Student: The target is a bacterial NADPH-dependent 7-cyano-7-deazaguanine reductase: MLQFWPRSTRTITDRPRRSHSDMSTLETFPNPQPGRDYEIAIRCPEFTSVCPKTGLPDFGEIRITYVPDARCLELKSLKYYLIDFRNKGIFYEAVTNQILEDLVAACHPRRMTVVGDFSVRGGIATTVTATYPSAHPHRA

The starting minibinder is: GIRVERKGSKFYVYKDGELVFIYDFKKRESRYSPSMEKMSYQEQKEIFERLERAMEKDPEYLLLNQ

Backbone model:
Amino acid sequence: MLQFWPRSTRTITDRPRRSHSDMSTLETFPNPQPGRDYEIAIRCPEFTSVCPKTGLPDFGEIRITYVPDARCLELKSLKYYLIDFRNKGIFYEAVTNQILEDLVAACHPRRMTVVGDFSVRGGIATTVTATYPSAHPHRA
Amino acid sequence: GIRVERKGSKFYVYKDGELVFIYDFKKRESRYSPSMEKMSYQEQKEIFERLERAMEKDPEYLLLNQ
Repeated sequence: MLQFWPRSTRTITDRPRRSHSDMSTLETFPNPQPGRDYEIAIRCPEFTSVCPKTGLPDFGEIRITYVPDARCLELKSLKYYLIDFRNKGIFYEAVTNQILEDLVAACHPRRMTVVGDFSVRGGIATTVTATYPSAHPHRA
Repeated sequence: GIRVERKGSKFYVYKDGELVFIYDFKKRESRYSPSMEKMSYQEQKEIFERLERAMEKDPEYLLLNQ
């Protein structure tokens, strides 16, 4: 007897990525130490999205490092926000930059870096680094 | 173990004799079994990596995947 399998929700789409209405809302809470610069490092080792070219999953680690201003990222909402990429067709470069943009918009940090460290595909491993603010190499 | 088999435009992936993943490279569609949906991230990653290696060696896939 043949068994029927459910269809996967992971499919390629040619449509542009829609607005944030499809993503879990990022939440924040007040920075408990706004009078000092301190760094928060978050490692998200189980990131997955969909390759736009093939429709197969991509796997990687997202690393977020930031200095909070008024607000800190709330981690439960961050978890669900990142999980929502699992069915999104998006290139490594685009997803790393999109995460930076969304996190900056959510918490307005003094600075932030997002690194997408993606697993080997076809003999190539890719790391993408996106930094906010993008054009300030040092302070005078 | 993980075994990969192609029939037509589809790759079928078996883990320990159970069919767990189907990929149609013409439609670019993936189908997960219920058991694969419940696997850990690392287990799914291993299955996908094995599928990728099998696809890279398949002459029919290489010919049609321009």

Tutor: Every structure here is predicted, and each verdict on binding is computed from the modelled interface, not measured.

Student: The first step changes the binder's R to A at position 28 and R to I at position 31. R28 hydrogen-bonds to the backbone of target K53 and rests against target K53 and T54. R31 lies against target W5 and bonds to its backbone. Does the pair improve binding?

Tutor: No, predicted binding stays about the same, so the starting design remains the incumbent, our best so far. A28 still touches target T54, and I31 target W5. Both hydrogen bonds go, suggesting they are dispensable here.

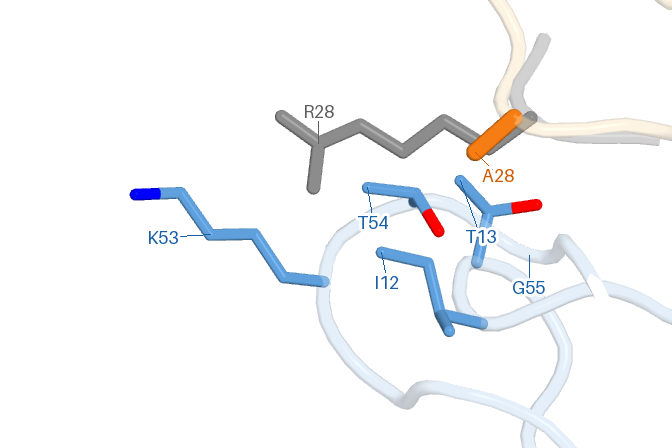
R to A at position 28 near target K53 and T54, with the old side chain gray, the new one orange and target residues blue. Throughout, dashed lines are the polar contacts of just the one model drawn; the description keeps to bonds found in a majority of the models.

Student: Next come Y to F at position 23 and Y to R at position 41. Y23 touches target T54 and L56, hydrogen-bonding to the former's backbone. Y41 lies against target E46, F47, T48 and F59, and bonds to the target backbone at F47 and G60. Is this an improvement over the incumbent?

Tutor: No, it is predicted to be far worse. No reliable bound arrangement emerges, so there are no new contacts to interpret, and this step alone cannot divide the blame.

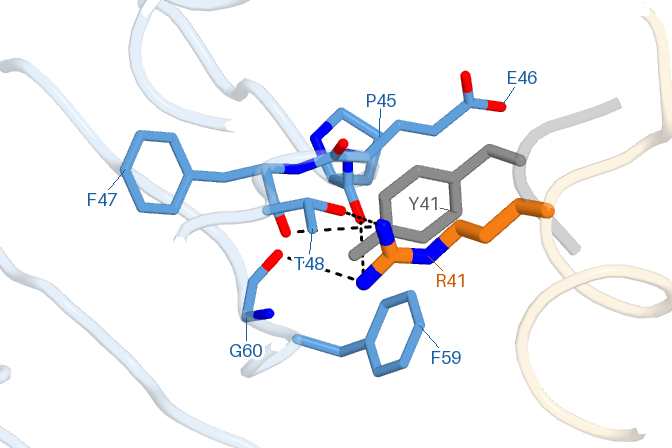
Y to R at position 41, with target E46, F47, T48, F59 and G60.

Student: Suppose the binder has F to W at position 21 and Y to E at position 23. Both original rings touch target L56, and Y23 also bonds to target T54. Is it a poorer binder?

Tutor: Yes, a poorer one in the prediction. W21 reaches target W5 and L56, while E23 only grazes target R7 and L56. The binder shifts, and its L19 and I22 leave target W5. A carboxylate probably suits the leucine's nonpolar surface poorly, though the larger tryptophan could also contribute.

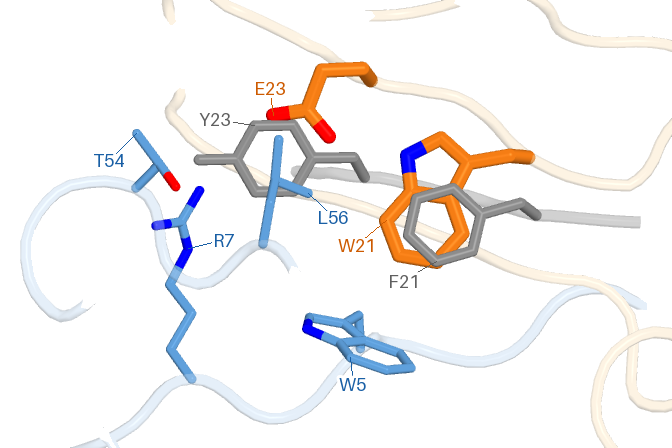
F to W at position 21 and Y to E at position 23, with target W5, R7, T54 and L56.

Student: The binder's helical K45 lies against target F59 and hydrogen-bonds to target S119. Does K to N at position 45 hurt or help?

Tutor: It hurts predicted binding greatly. N45 keeps target F59 and bonds to the backbone of target V120 instead, but the binder's Y41 loses its packing and hydrogen bond with target F47. The shorter side chain may seat the helix differently, unsettling the tyrosine one turn away.

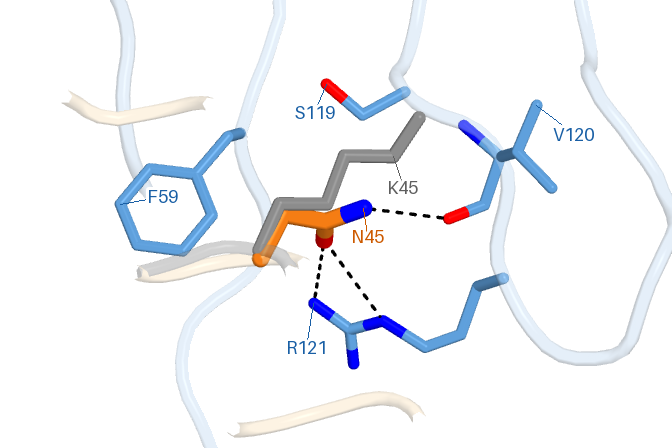
K to N at position 45 near target F59, S119 and V120, with the old binder overlaid on the new pose.

Student: Assume V to L at position 20, a strand residue that just brushes target W5. Is binding predicted to drop?

Tutor: No, it is predicted to stay level, and the substitution is not kept. L20 also only brushes target W5, so its extra carbon probably buries little. The binder's R31 loses its bond to that residue's backbone without evident cost.

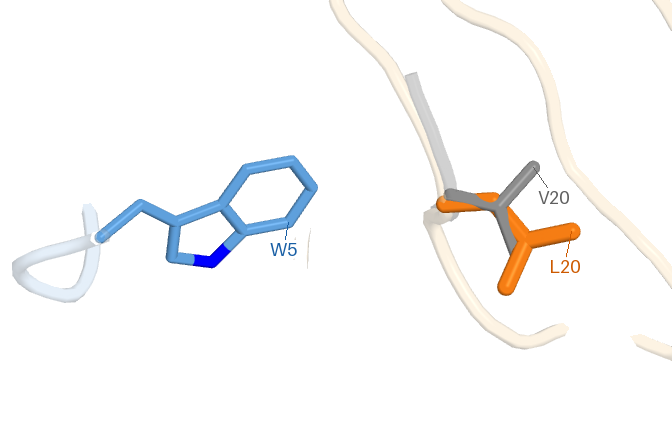
V to L at position 20, beside target W5.

Student: The binder's S30 hydrogen-bonds to the backbone of target G55, and Y32 touches and bonds to target R10. Do S to E at position 30 and Y to K at position 32 make it bind better?

Tutor: No, computed binding is about the same. E30 forms a salt bridge with target R10, while K32 puts a like charge near that arginine, so attraction and repulsion may cancel. The binder's E56 also gains a bond to the backbone of target G122.

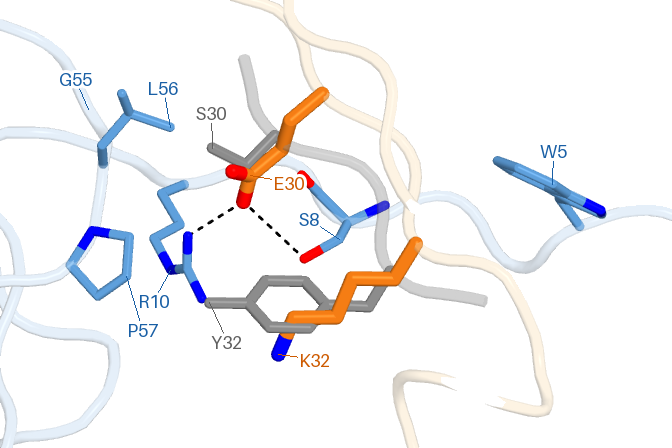
S to E at position 30 and Y to K at position 32, with target R10 and G55.

Student: Take R to Y at position 28, which contacts target K53 and T54, with Y to I at position 41, which bridges target F47 and G60. Does that improve on the incumbent?

Tutor: No, the prediction is a setback. Y28 keeps only target T54. I41 touches target E46 and F59, and neither new residue makes a hydrogen bond. Isoleucine probably cannot replace tyrosine's flat ring and hydroxyl, although both substitutions may matter.

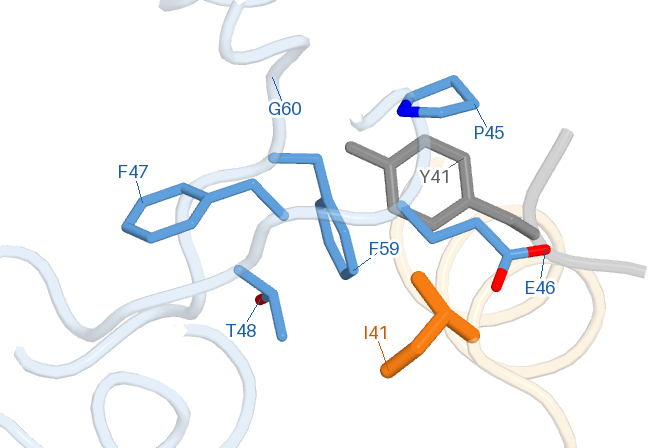
Y to I at position 41, with target E46, F47, F59 and G60.

Student: Suppose those same contacts are tested with R to L at position 28 and Y to P at position 41. Does the binder become poorer?

Tutor: Yes, it is predicted to be much poorer. L28 hardly reaches target K53 and T54, and P41 retains only target E46. Proline covers little of the tyrosine's site and, lacking a backbone NH, might also alter the helix.

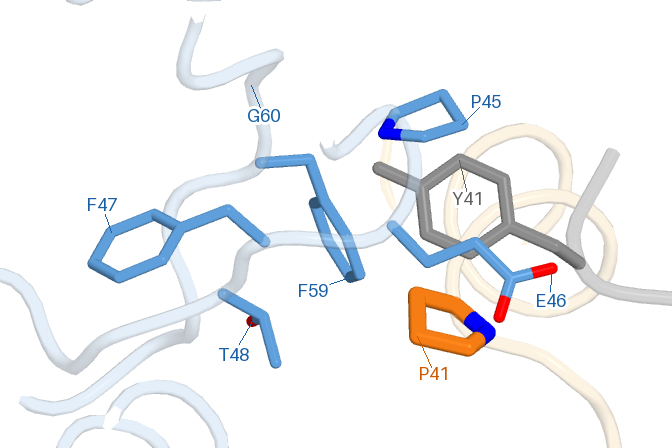
Y to P at position 41, with target E46, F47 and F59.

Student: Now K to R at position 45 and F to W at position 48. K45 meets target F59 and S119, while F48 sits against target L56, P57 and F59. Does this hurt or help?

Tutor: It hurts modelled binding. Both new residues keep those contacts, and W48 adds target R121, but the binder's Y41 stops packing against target F47, and its R31 comes near the like-charged target R7. The extra bulk may disturb the fit elsewhere.

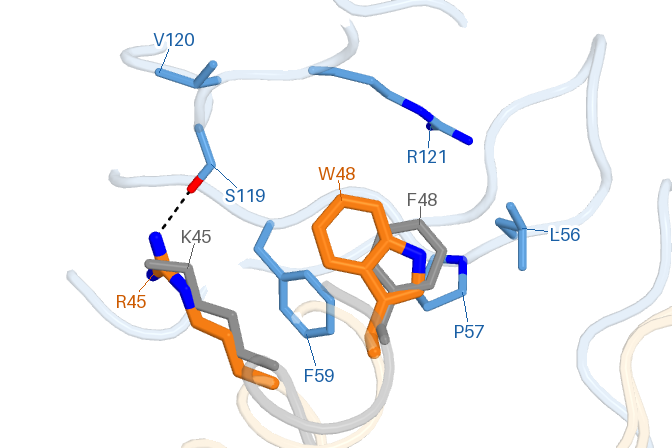
K to R at position 45 and F to W at position 48, with target L56, P57, F59, S119 and R121.

Student: Assume Y to F at position 23 and Y to R at position 32, replacing tyrosines that hydrogen-bond to target T54 and R10 respectively. Is binding expected to fall?

Tutor: Yes, it is predicted to fall. F23 still touches target T54 and L56 but has no hydroxyl for the bond. R32 leaves target R10, merely skimming target W5, P57 and N87, and the binder shifts. The lost bonds or repulsion between arginines could be responsible.

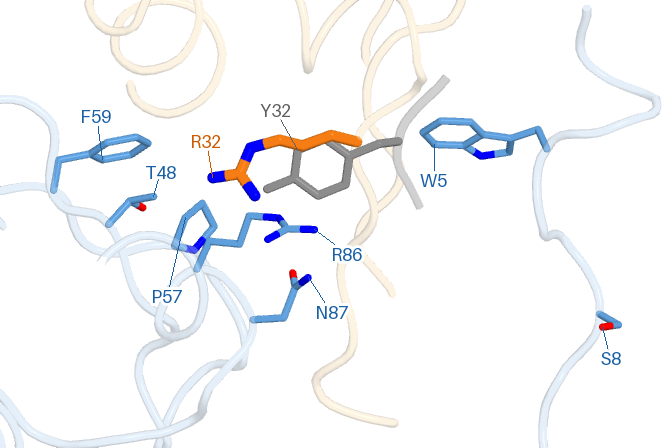
Y to R at position 32, with target W5, P57 and N87.

Student: What about R to Y at position 28 with K to S at position 45? The arginine contacts target K53 and T54, the lysine target F59 and S119. Does binding go up?

Tutor: No, predicted binding is far worse, and the binder cannot be placed with confidence. As with asparagine, a short side chain at position 45 may be the trouble, but no contacts are available to confirm that.

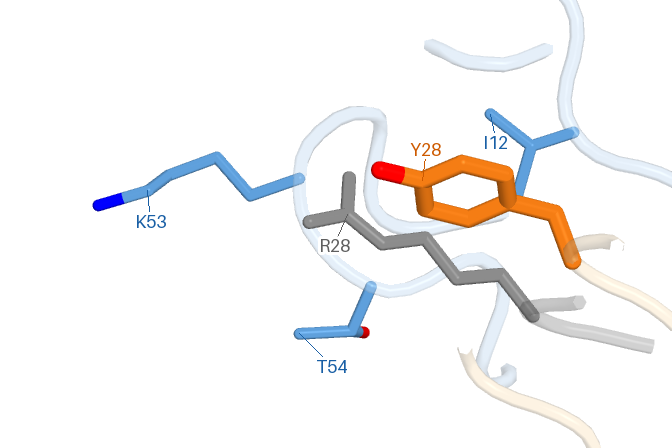
R to Y at position 28, with target I12, K53 and T54.

Student: The binder's E29, on a strand, has no consistent target contact. Is E to R at position 29 an improvement?

Tutor: No, it is predicted to be on par. R29 only grazes target R7 and T11, probably too lightly for the charge reversal to matter.

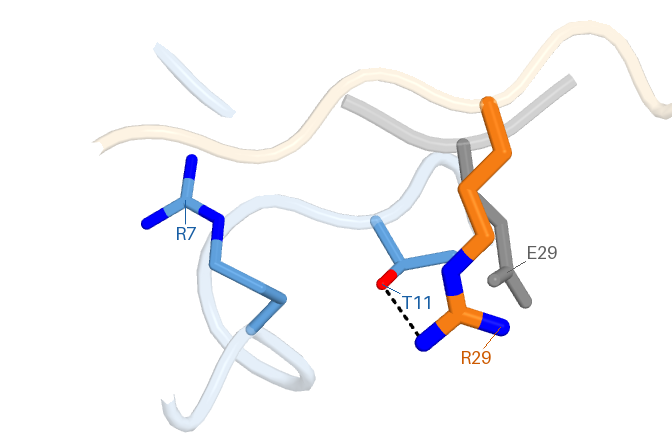
E to R at position 29, with target R7 and T11.

Student: Suppose Y to R at position 41 comes alone, replacing the ring against target E46, F47, T48 and F59. Is the binder poorer?

Tutor: Yes, far poorer by prediction, with no dependable placement. This substitution is therefore damaging even without the change at position 23. A flexible, charged arginine presumably cannot reproduce the tyrosine's packing and backbone bonds.

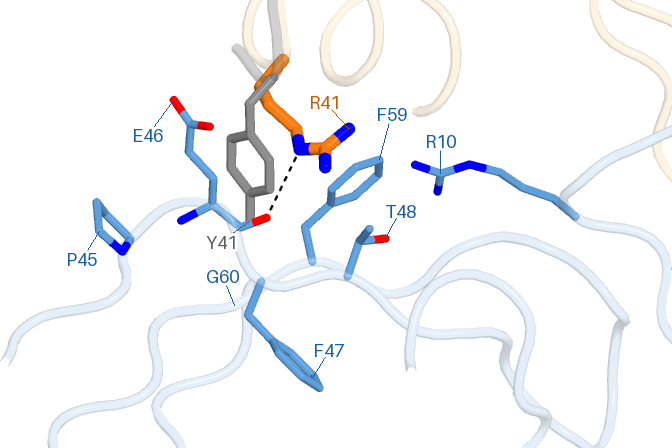
Y to R at position 41, with target R10, E46, F47, F59 and G60.

Student: The incumbent is still the starting design, whose strand residue F21 leans on target L56. Does F to L at position 21 hurt or help?

Tutor: It helps predicted binding, and this variant becomes the incumbent. L21 has no lasting target contact, and the binder's R31 loses its bond to target W5, so the contacts do not explain the gain. Perhaps a smaller side chain lets its neighbours settle better.

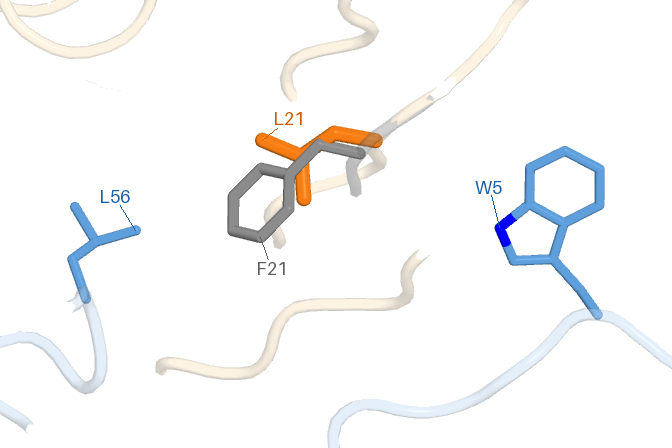
F to L at position 21, with target W5 and L56.

Student: Keeping L21, assume Y to V at position 32 and F to Y at position 48. Y32 bonds to target R10, and F48 covers target L56, P57 and F59. Is binding predicted to drop?

Tutor: No, it is predicted to rise, and both substitutions join the incumbent. Y48 keeps the same partners, while V32 gives up target R10 and just brushes target W5. The binder's L51 now meets target L56, and its R31 and E56 bond to the backbones of target W5 and G122 respectively. Valine suits strands and tyrosine preserves the aromatic packing, which may improve the overall fit, but neither can be credited alone.

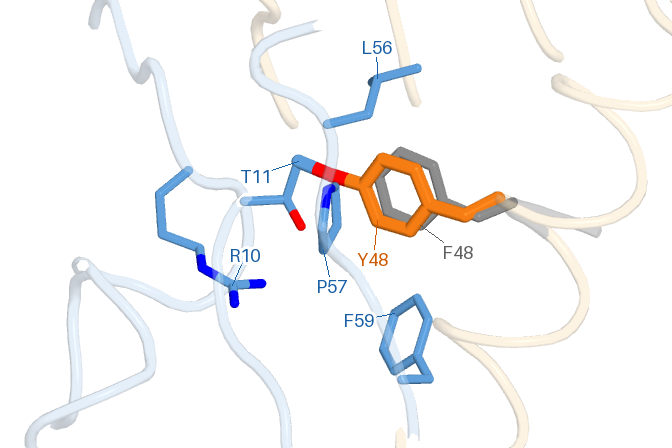
F to Y at position 48, with target L56, P57 and F59.

Student: On that incumbent, R28 still bonds to the target backbone at K53, and Y41 at F47 and G60. Do R to G at position 28 and Y to F at position 41 improve binding?

Tutor: No, predicted binding is worse. F41 keeps the ring's packing but loses both hydrogen bonds, and G28 scarcely reaches target T54 and G55. The hydroxyl probably matters, though glycine may also loosen its strand.

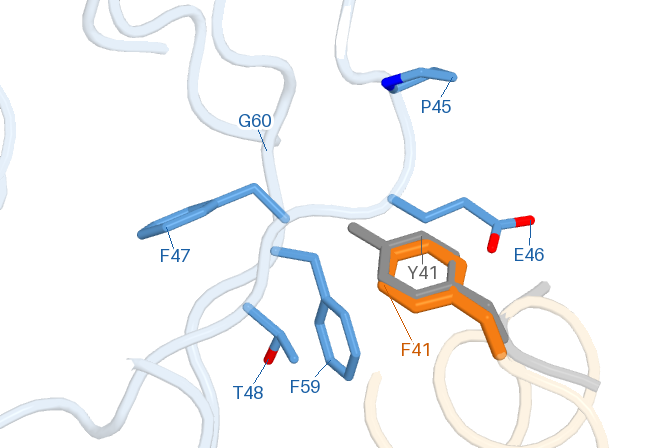
Y to F at position 41, with target F47, F59 and G60.

Student: Which design comes out best?

Tutor: The one carrying F to L at position 21, Y to V at position 32 and F to Y at position 48. It has a confidently modelled interface and is predicted to bind far better than the start: GIRVERKGSKFYVYKDGELVLIYDFKKRESRVSPSMEKMSYQEQKEIYERLERAMEKDPEYLLLNQ

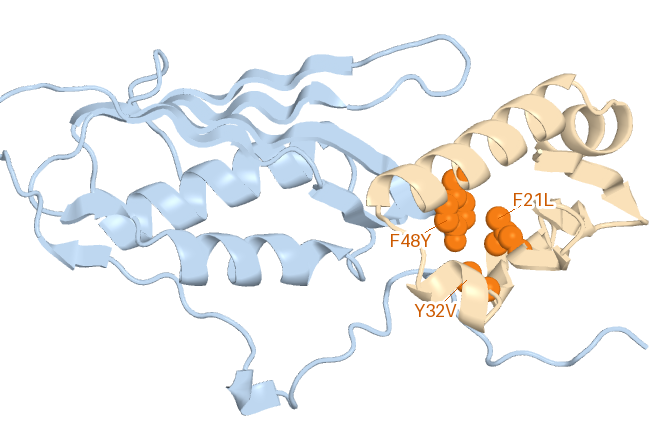
The whole final complex, with the target pale blue, the binder pale orange and side chains differing from the start as orange spheres.

Student: What does this target want from a binder?

Tutor: The predictions favor a helix presenting Y41, K45 and an aromatic residue at position 48 around target F59. Tyrosine at 41 supplies both a ring for packing and a hydroxyl for the target backbone, and every variant replacing it or K45 fares worse. At 48, against target L56, P57 and F59, they favor tyrosine, tested only together with valine at 32.

On the binder's strands, they favor leucine over phenylalanine at 21, and keeping Y23 against target T54 and L56. Positions 20 and 28 through 31 appear more forgiving. They argue against arginine at 41 and short side chains at 45 and, from paired substitutions only, against removing the hydroxyl at 23 or 41 or enlarging 45 and 48 together.